Target, a MerR family transcriptional regulator from Anaerostipes (possibly a single domain of it): MKTVREVSRLTDVSVRTFDYYDEIGLLCPDRVTEAGYGLYVTRALERLQNILLFRELEFSLKDIREILDRSDFDRQKALDQQI

Starting antibody Fv: VH: QVQLPESGPRLVKPSETLSLTCSVSGESISNLYYSWTWIRQHPGKGLEWIGNIAATLFTKYSPSLKTRLTISIDTSKNQFYLRLNSATAADTAVYYCARIEFLESGRFHPHRLIDVWGQGTTVTVSS VL: DIVMTQSPLSLPVTPGEPASISCRSSQSLLDSSGNTLLDWYLQKPGQSPQLLIYLVSNRFSGVPDRFSGSGSGTYFTLKISRVEAEDVGVYYCMQTFESLLTFGQGTKVEIK

This is the structural model for those sequences.
Amino acid sequence: MKTVREVSRLTDVSVRTFDYYDEIGLLCPDRVTEAGYGLYVTRALERLQNILLFRELEFSLKDIREILDRSDFDRQKALDQQI
Amino acid sequence: QVQLPESGPRLVKPSETLSLTCSVSGESISNLYYSWTWIRQHPGKGLEWIGNIAATLFTKYSPSLKTRLTISIDTSKNQFYLRLNSATAADTAVYYCARIEFLESGRFHPHRLIDVWGQGTTVTVSS
Amino acid sequence: DIVMTQSPLSLPVTPGEPASISCRSSQSLLDSSGNTLLDWYLQKPGQSPQLLIYLVSNRFSGVPDRFSGSGSGTYFTLKISRVEAEDVGVYYCMQTFESLLTFGQGTKVEIK
Repeated sequence: MKTVREVSRLTDVSVRTFDYYDEIGLLCPDRVTEAGYGLYVTRALERLQNILLFRELEFSLKDIREILDRSDFDRQKALDQQI
Repeated sequence: QVQLPESGPRLVKPSETLSLTCSVSGESISNLYYSWTWIRQHPGKGLEWIGNIAATLFTKYSPSLKTRLTISIDTSKNQFYLRLNSATAADTAVYYCARIEFLESGRFHPHRLIDVWGQGTTVTVSS
Repeated sequence: DIVMTQSPLSLPVTPGEPASISCRSSQSLLDSSGNTLLDWYLQKPGQSPQLLIYLVSNRFSGVPDRFSGSGSGTYFTLKISRVEAEDVGVYYCMQTFESLLTFGQGTKVEIK
């Protein structure tokens, strides 16, 4: 597990951005410590990678959430449908 | 057009709970592009942020009020609420509800704008 | 907390003249993406506050071009090139660099 500060350093994404993603339900921490900060596991980091990819392609946050929450999600298939 | 009328008792006795409702019209409170905030203004003073809530139930509170403060939301009524326990005369203020729009300026760095404000409601905590 | 300090707190103006308001933050508002997270609000007499300027220098929709913002790091300025009677009110700077939002004390602009 990694803290929000550790993930922020690794990805160059601000802690403020992680609060935002949690606020809108796009990416939530897997656990919250007694000190009150979030912890992220490998699956959460994989979801973050996909969020950053689709953001780079200028997908809306609504579309990204719908794409990533589908049970049949496939990154290559989603990118092909963009085209 | 979006409107955010505040409602609730205008007079609160010391030690009682200050409770307010913000009724959102012209926009769904469940919209992911927005979150909702309470801001107050003491007599003759400036603006003070109280806290935020989103339809996901994510909340953030001002540290100075955190121990007495609850902000809640009811998406079926399109409303959000302020509860401030153990009121004192120092809580006398005009209370605003407002909308935060998330502006995606730059690649991974959202900016929060307070783009729509309610008309404000005056709450007096009588000593 | 980031402390926001405005100067002056009271600004009497003559219509048609320029006006300038300063805002200083206790720490830099520059984020890692190069954005500076400072906004300006106006509260006209008897009204709710309204957004004027976001990200230092961007005018919000419907805001006249006589309003301009500038600054970087910890020091910011709001300018009105030609003050009009409807510009009276209290101006606030606000930081959004942290999840905690903080306003300046306000600058009251009034016709002398």

The site spanned the target's helical stretch from Arg16 to Ile24 and a helix and loop region from Arg55 to Arg65. Antibody residues are marked HC (heavy chain) or LC (light chain), with each chain numbered sequentially; unmarked residues belong to the target. Nothing was measured, and all structures and effects on binding are a model's predictions.

## Mutant 1: HC 32 and LC 32

HC leucine 32, which lay against Arg65, was changed to arginine, and LC serine 32, which grazed Asp12, to glycine. Predicted binding was about the same, and the starting design was retained. HC Arg32 still leaned on Arg65 despite their like charges, while LC Gly32 made no lasting contact.

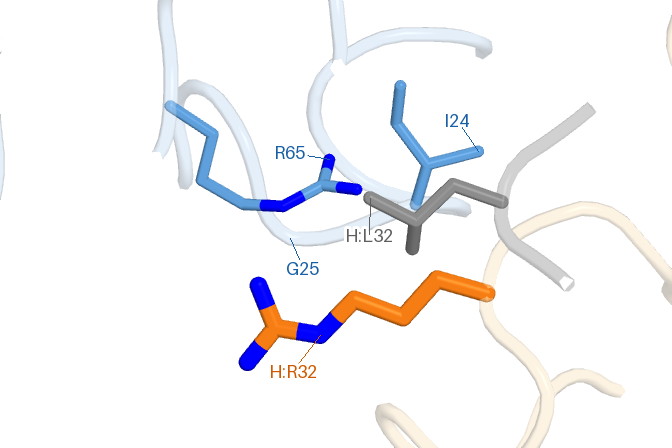
HC leucine 32 to arginine near Ile24, Gly25 and Arg65, with the old side chain gray, the new one orange and target residues blue. Throughout, dashed lines are the polar contacts of just the one model drawn; the text follows the consensus of the predictions, so the two can differ.

## Mutant 2: HC 56 and 58

This mutant changed HC threonine 56 to serine and HC phenylalanine 58 to glutamine. The threonine had hydrogen-bonded to the Glu23 backbone and touched Glu23 and Ile24; the ring had covered Asp19, Asp22 and Glu23. Predicted binding was weaker, so both were dropped. No reliable pose emerged, but each mutation removed nonpolar surface that may have seated CDR-H2 on the helix.

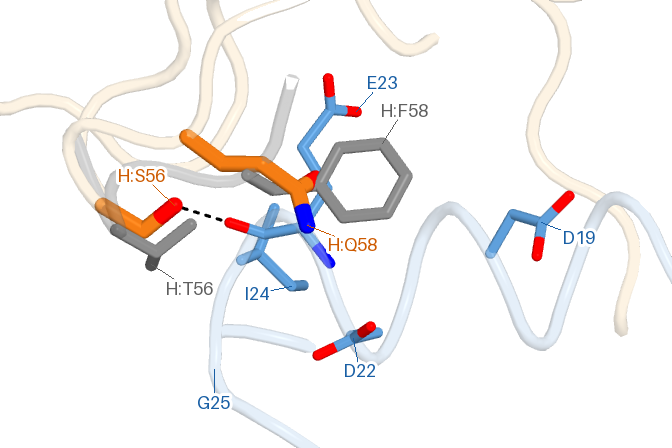
HC threonine 56 to serine and phenylalanine 58 to glutamine, beside Asp19 and Asp22 through Gly25.

## Mutant 3: HC 32 and 107

HC leucine 32, next to Arg65, was changed to tyrosine, and HC arginine 107 to lysine. The arginine had formed a salt bridge with Glu56 and bonded through its backbone to Arg55. Predicted binding hardly moved, and neither was kept. HC Tyr32 stayed against Arg65, while HC Lys107 only brushed Glu58, suggesting that the salt bridge was dispensable.

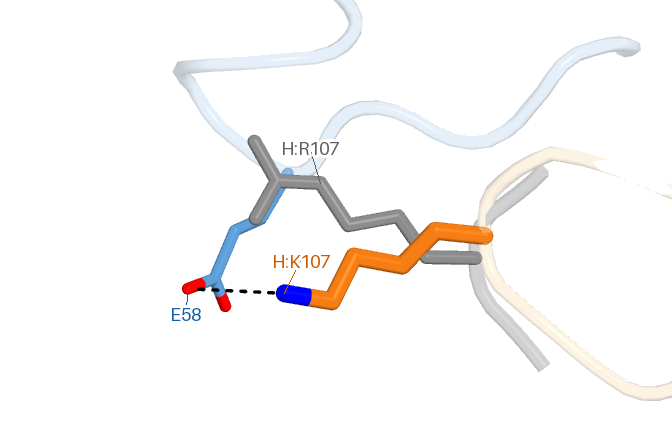
HC arginine 107 to lysine near Glu58, with the old binder laid onto the new pose.

## Mutant 4: HC 54 and 58

HC alanine 54 to proline was paired with HC phenylalanine 58 to histidine. Both old residues had rested on Glu23, the ring also on Asp19 and Asp22. The pair was predicted to destabilize the complex and was discarded. Its pose was uncertain; proline may have strained the loop, or the more polar ring may have packed less well.

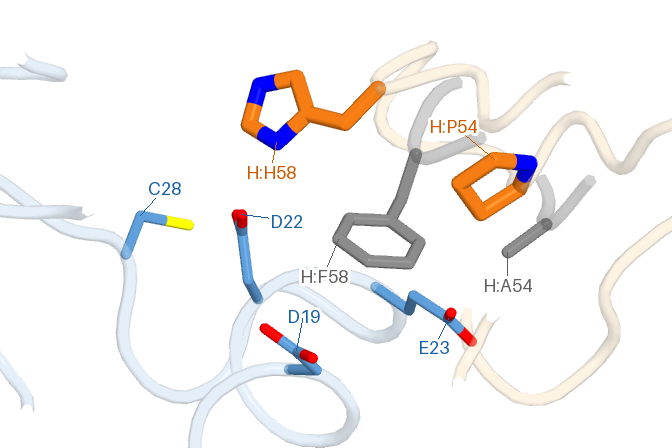
HC alanine 54 to proline and phenylalanine 58 to histidine, near Asp19, Asp22, Glu23 and Cys28.

## Mutant 5: HC 56 and 107

The mutations were HC threonine 56 to valine, at the hydrogen bond to the Glu23 backbone, and HC arginine 107 to histidine, at the Glu56 salt bridge. Weaker predicted binding left the starting design in place. The model could not place this mutant with confidence. Valine lacks threonine's hydroxyl, a plausible cost, though the histidine could also be responsible.

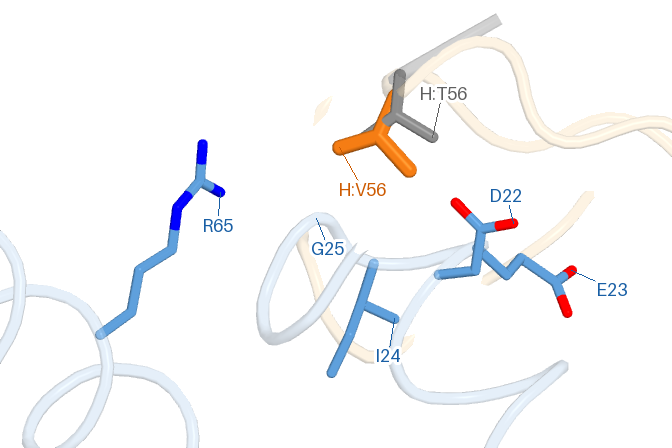
HC threonine 56 to valine, laid onto the earlier pose beside Asp22 through Gly25 and Arg65.

## Mutant 6: HC 106 and LC 37

HC glycine 106, in slight contact with Arg55, was changed to arginine, and LC leucine 37, against Arg16, to phenylalanine. Predicted binding stayed level, and neither was adopted. HC Arg106 found no steady partner, and LC Phe37 took over the Arg16 contact, which apparently accepted either hydrophobic shape.

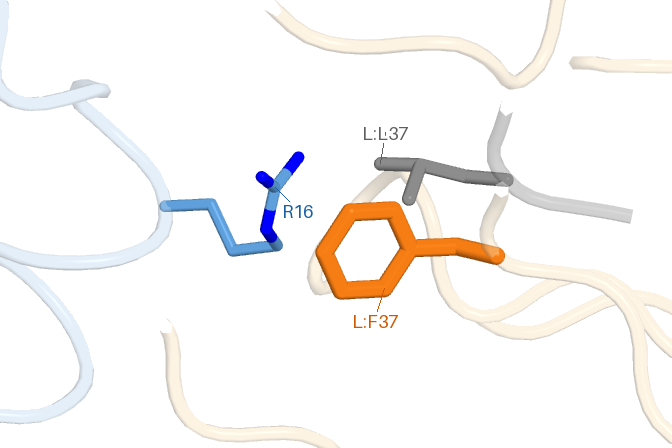
LC leucine 37 to phenylalanine beside Arg16.

## Mutant 7: HC 58 and LC 99

HC phenylalanine 58, over Asp19, Asp22 and Glu23, was changed to aspartate, and LC serine 99, hydrogen-bonded to Asp19, to proline. These were predicted to destabilize the complex and were set aside. No dependable pose was found. Aspartate would probably be repelled by the three acids, and proline cannot donate a hydrogen bond.

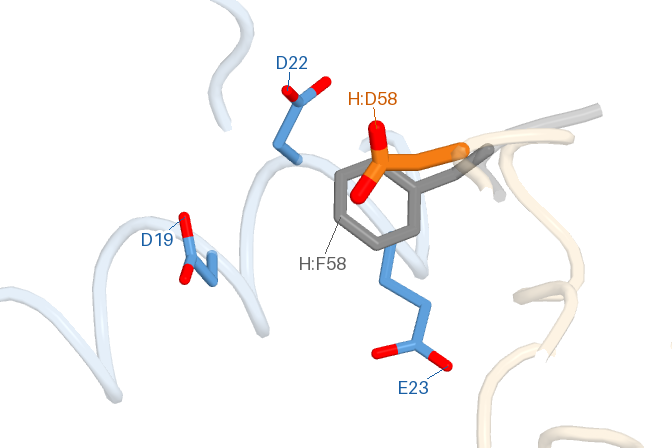
HC phenylalanine 58 to aspartate, laid onto the earlier pose beside Asp19, Asp22 and Glu23.

## Mutant 8: HC 33 and 104

This mutant combined HC tyrosine 33 to phenylalanine with HC glutamate 104 to aspartate. The tyrosine had skimmed Ser60 and Lys62; the glutamate had formed a salt bridge with Arg55 and touched Leu61. With predicted binding essentially unchanged, neither was carried forward. The shorter acid kept both contacts, and HC Phe33 settled against Ile24, Leu61 and Lys62 without evident benefit.

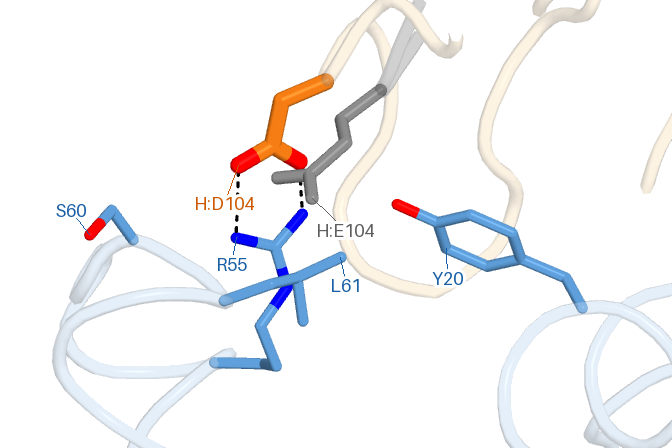
HC glutamate 104 to aspartate among Tyr20, Arg55, Ser60 and Leu61.

## Mutant 9: HC 102 and 108

HC phenylalanine 102, against Tyr20, Glu23 and Ile24, was changed to leucine, and HC phenylalanine 108, against Leu52, to histidine. Predicted binding was stronger, making this the best design so far.

HC Leu102 preserved the packing, and both its backbone and that of HC Leu103 gained hydrogen bonds to Tyr20. HC His108 lay against Arg55 and Leu61 and bonded to the Phe59 backbone. HC Asn52 gained a bond to Glu23, while the Glu56 salt bridge disappeared. CDR-H3 seems to have found a better fit, though neither mutation can be credited alone.

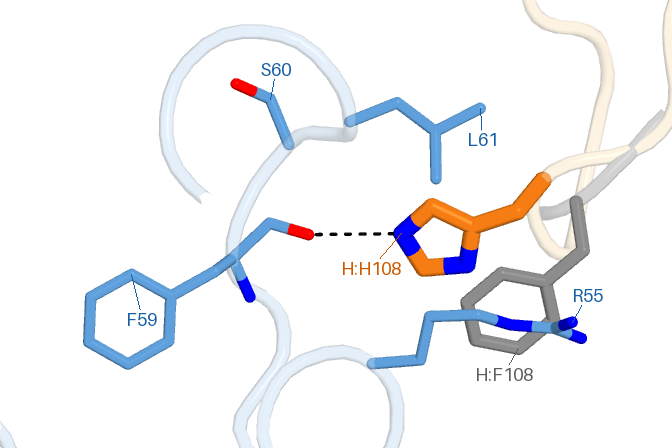
HC phenylalanine 108 to histidine near Arg55 and Phe59 through Leu61, with the old binder laid onto the new pose.

## Mutant 10: HC 57 and LC 56

HC leucine 57 to glycine and LC valine 56 to alanine altered two residues with no steady target contact. They were predicted to stabilize the complex and joined the best design so far. Neither new residue engaged the target, and the bond from HC Asn52 to Glu23 was lost, so the contacts did not explain the gain.

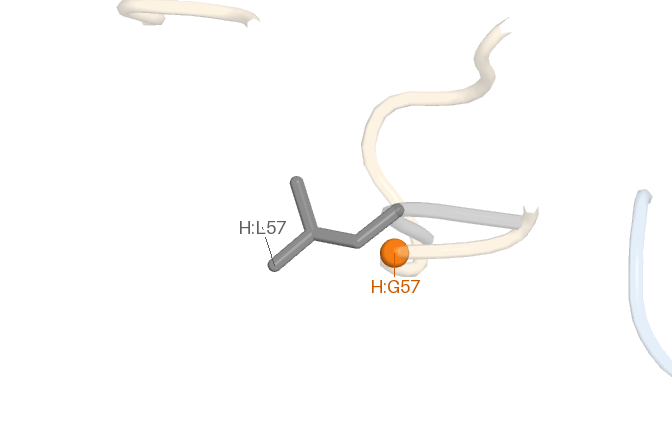
HC leucine 57 to glycine, with no target residue close enough to draw.

## Mutant 11: HC 103 and 111

HC leucine 103, whose backbone bonded to Tyr20, was changed to arginine, and HC histidine 111, which grazed Tyr20, to tyrosine. Predicted binding strengthened, and both were carried forward. The two positions contacted Tyr20 as before. Elsewhere, framework HC Lys66 gained a bond to the Ala35 backbone and HC His108 lost its bond to Phe59. The benefit may have been indirect, through a shift in pose.

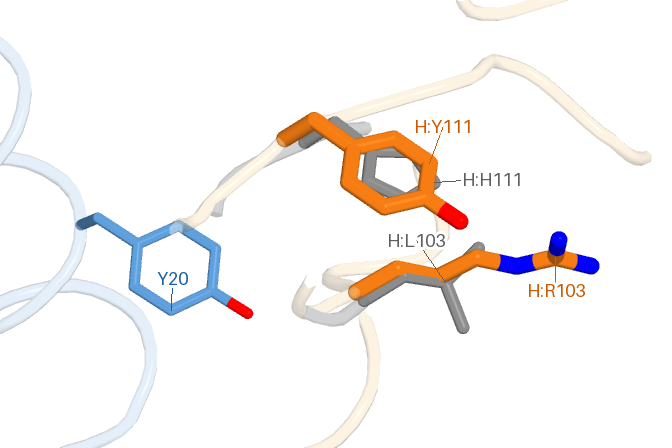
HC leucine 103 to arginine and histidine 111 to tyrosine beside Tyr20.

## Mutant 12: HC 32 and 107

HC leucine 32, against Arg65, was changed to proline, and HC arginine 107 to serine. By then the arginine lay on Glu58 and Phe59 and bonded to the Glu58 backbone. Stronger predicted binding made this the best design so far. HC Pro32 still met Arg65, while HC Ser107 kept the Glu58 bond and added a backbone-to-backbone bond with Ser60. The small side chain may have let the loops approach more closely, although proline's rigidity could also have helped.

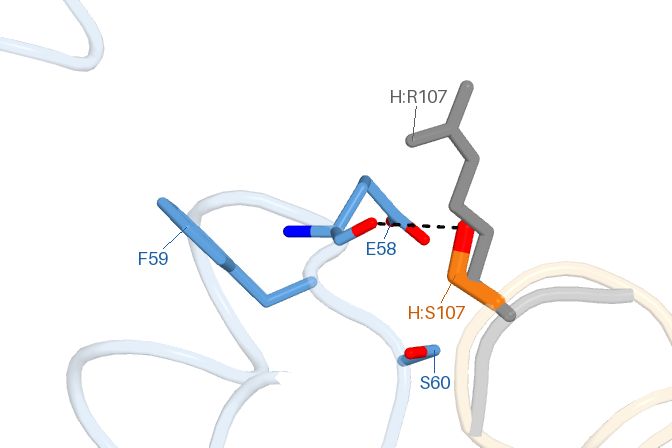
HC arginine 107 to serine beside Glu58, Phe59 and Ser60.

## Mutant 13: HC 106 and LC 33

The mutations were HC glycine 106 to glutamate and LC serine 33 to glycine, neither at a steady contact. Predicted binding was little different, and they were not kept. Both positions remained disengaged. HC Ser107 lost its Glu58 contacts while HC His108 gained packing on Phe59 and Ser60, perhaps an even trade.

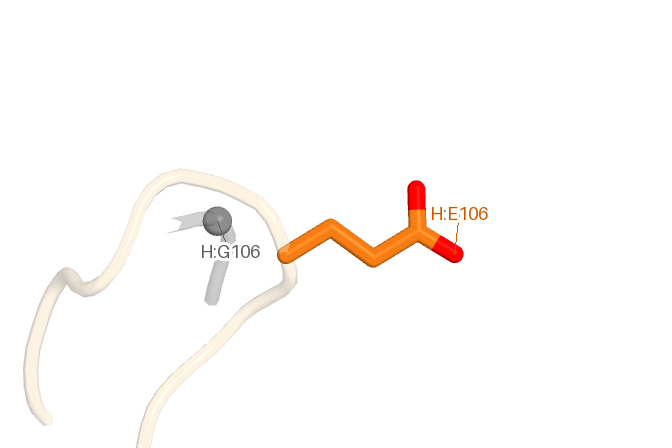
HC glycine 106 to glutamate, with no target residue within drawing range.

## Mutant 14: HC 102 and 107

HC leucine 102, against Tyr20, Glu23 and Ile24, was changed to asparagine, and HC serine 107, bonded to Glu58 and Ser60, to lysine. Predicted binding was far weaker, and the pair was rejected. HC Asn102 touched only Tyr20, the backbone bonds from HC 102 and 103 to Tyr20 vanished, and HC Lys107 merely grazed Arg55. Lost hydrophobic packing was a likely cause, but lysine, tolerated in mutant 3, had this time replaced a residue bonded to the Glu58 to Ser60 loop.

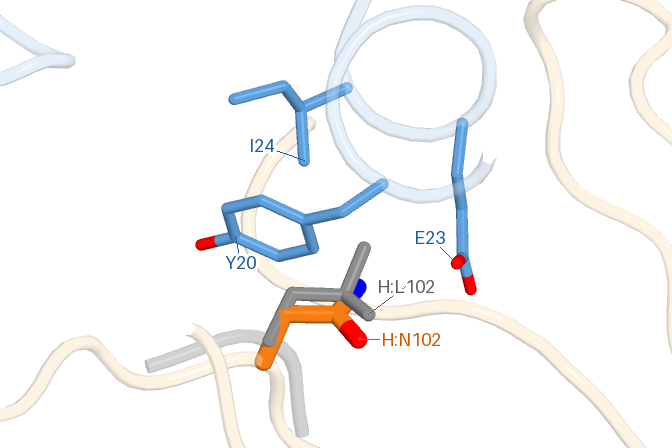
HC leucine 102 to asparagine beside Tyr20, Glu23 and Ile24.

## Mutant 15: HC 103 and LC 97

HC arginine 103, backbone-bonded to Tyr20, was changed to methionine, and LC phenylalanine 97, which lay on Arg16 and bonded to it through its backbone, to tyrosine. The pair was predicted to destabilize the complex greatly and was dropped. HC Met103 kept its bond, whereas LC Tyr97 retained only the packing. LC Leu37 also left Arg16, and HC Arg112 lost its packing on Tyr20. A loosened hold on this helix may explain the loss, but either mutation could have caused it.

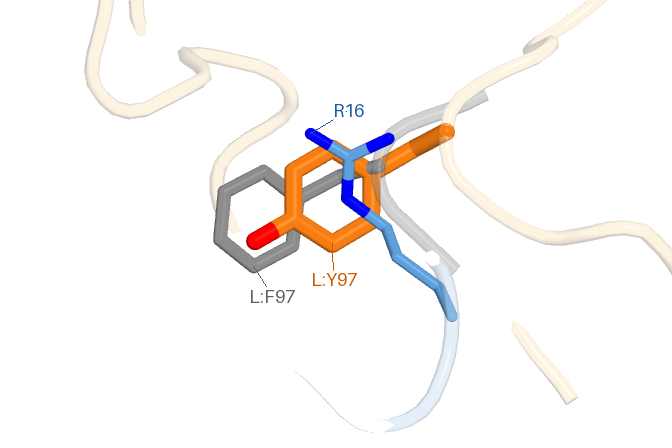
LC phenylalanine 97 to tyrosine beside Arg16.

## What the target wants

Mutant 12 was the best overall, combining the mutations of mutants 9 through 12. Its predicted binding was far stronger than the starting design's, with moderate confidence in the modelled interface.

Final design: VH: QVQLPESGPRLVKPSETLSLTCSVSGESISNPYYSWTWIRQHPGKGLEWIGNIAATGFTKYSPSLKTRLTISIDTSKNQFYLRLNSATAADTAVYYCARIELRESGSHHPYRLIDVWGQGTTVTVSS VL: DIVMTQSPLSLPVTPGEPASISCRSSQSLLDSSGNTLLDWYLQKPGQSPQLLIYLASNRFSGVPDRFSGSGSGTYFTLKISRVEAEDVGVYYCMQTFESLLTFGQGTKVEIK

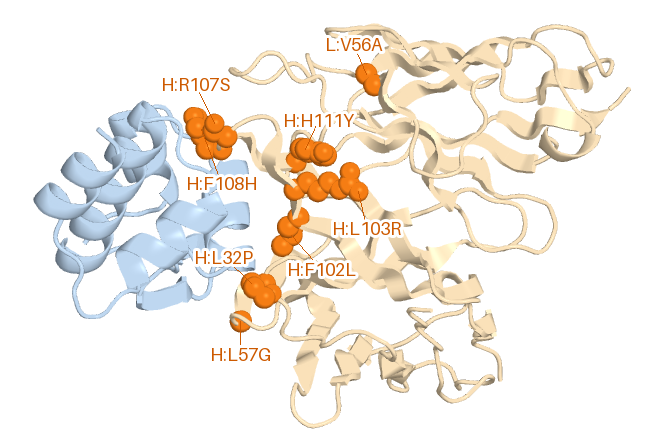
The final complex, with the target pale blue, the binder pale orange and side chains that differ from the start as orange spheres.

Because mutations came in pairs, individual preferences remain inferences. The predictions favor a hydrophobic HC 102, preferably leucine, against Tyr20, Glu23 and Ile24, with backbone bonds from HC 102 and 103 to Tyr20. Along the Arg55 to Lys62 stretch they favor a small serine at HC 107 and histidine at HC 108, both hydrogen-bonding to target backbone, with an acid at HC 104.

On the acidic helix face, they favor keeping HC Ala54, Thr56 and Phe58, along with polar partners: HC Ser35 and Arg112 for Glu23, and HC Lys60 and LC Ser99 for Asp19. At Arg16 they favor LC Phe97 and a hydrophobic LC 37. HC 32 and 106 appeared tolerant, while the best design carried Pro32, Gly57, Arg103 and Tyr111 in the HC and Ala56 in the LC. The changes to avoid, on these predictions, are polar or acidic replacements at HC 58, a polar HC 102, and anything that loosens the contacts with Tyr20 or Arg16.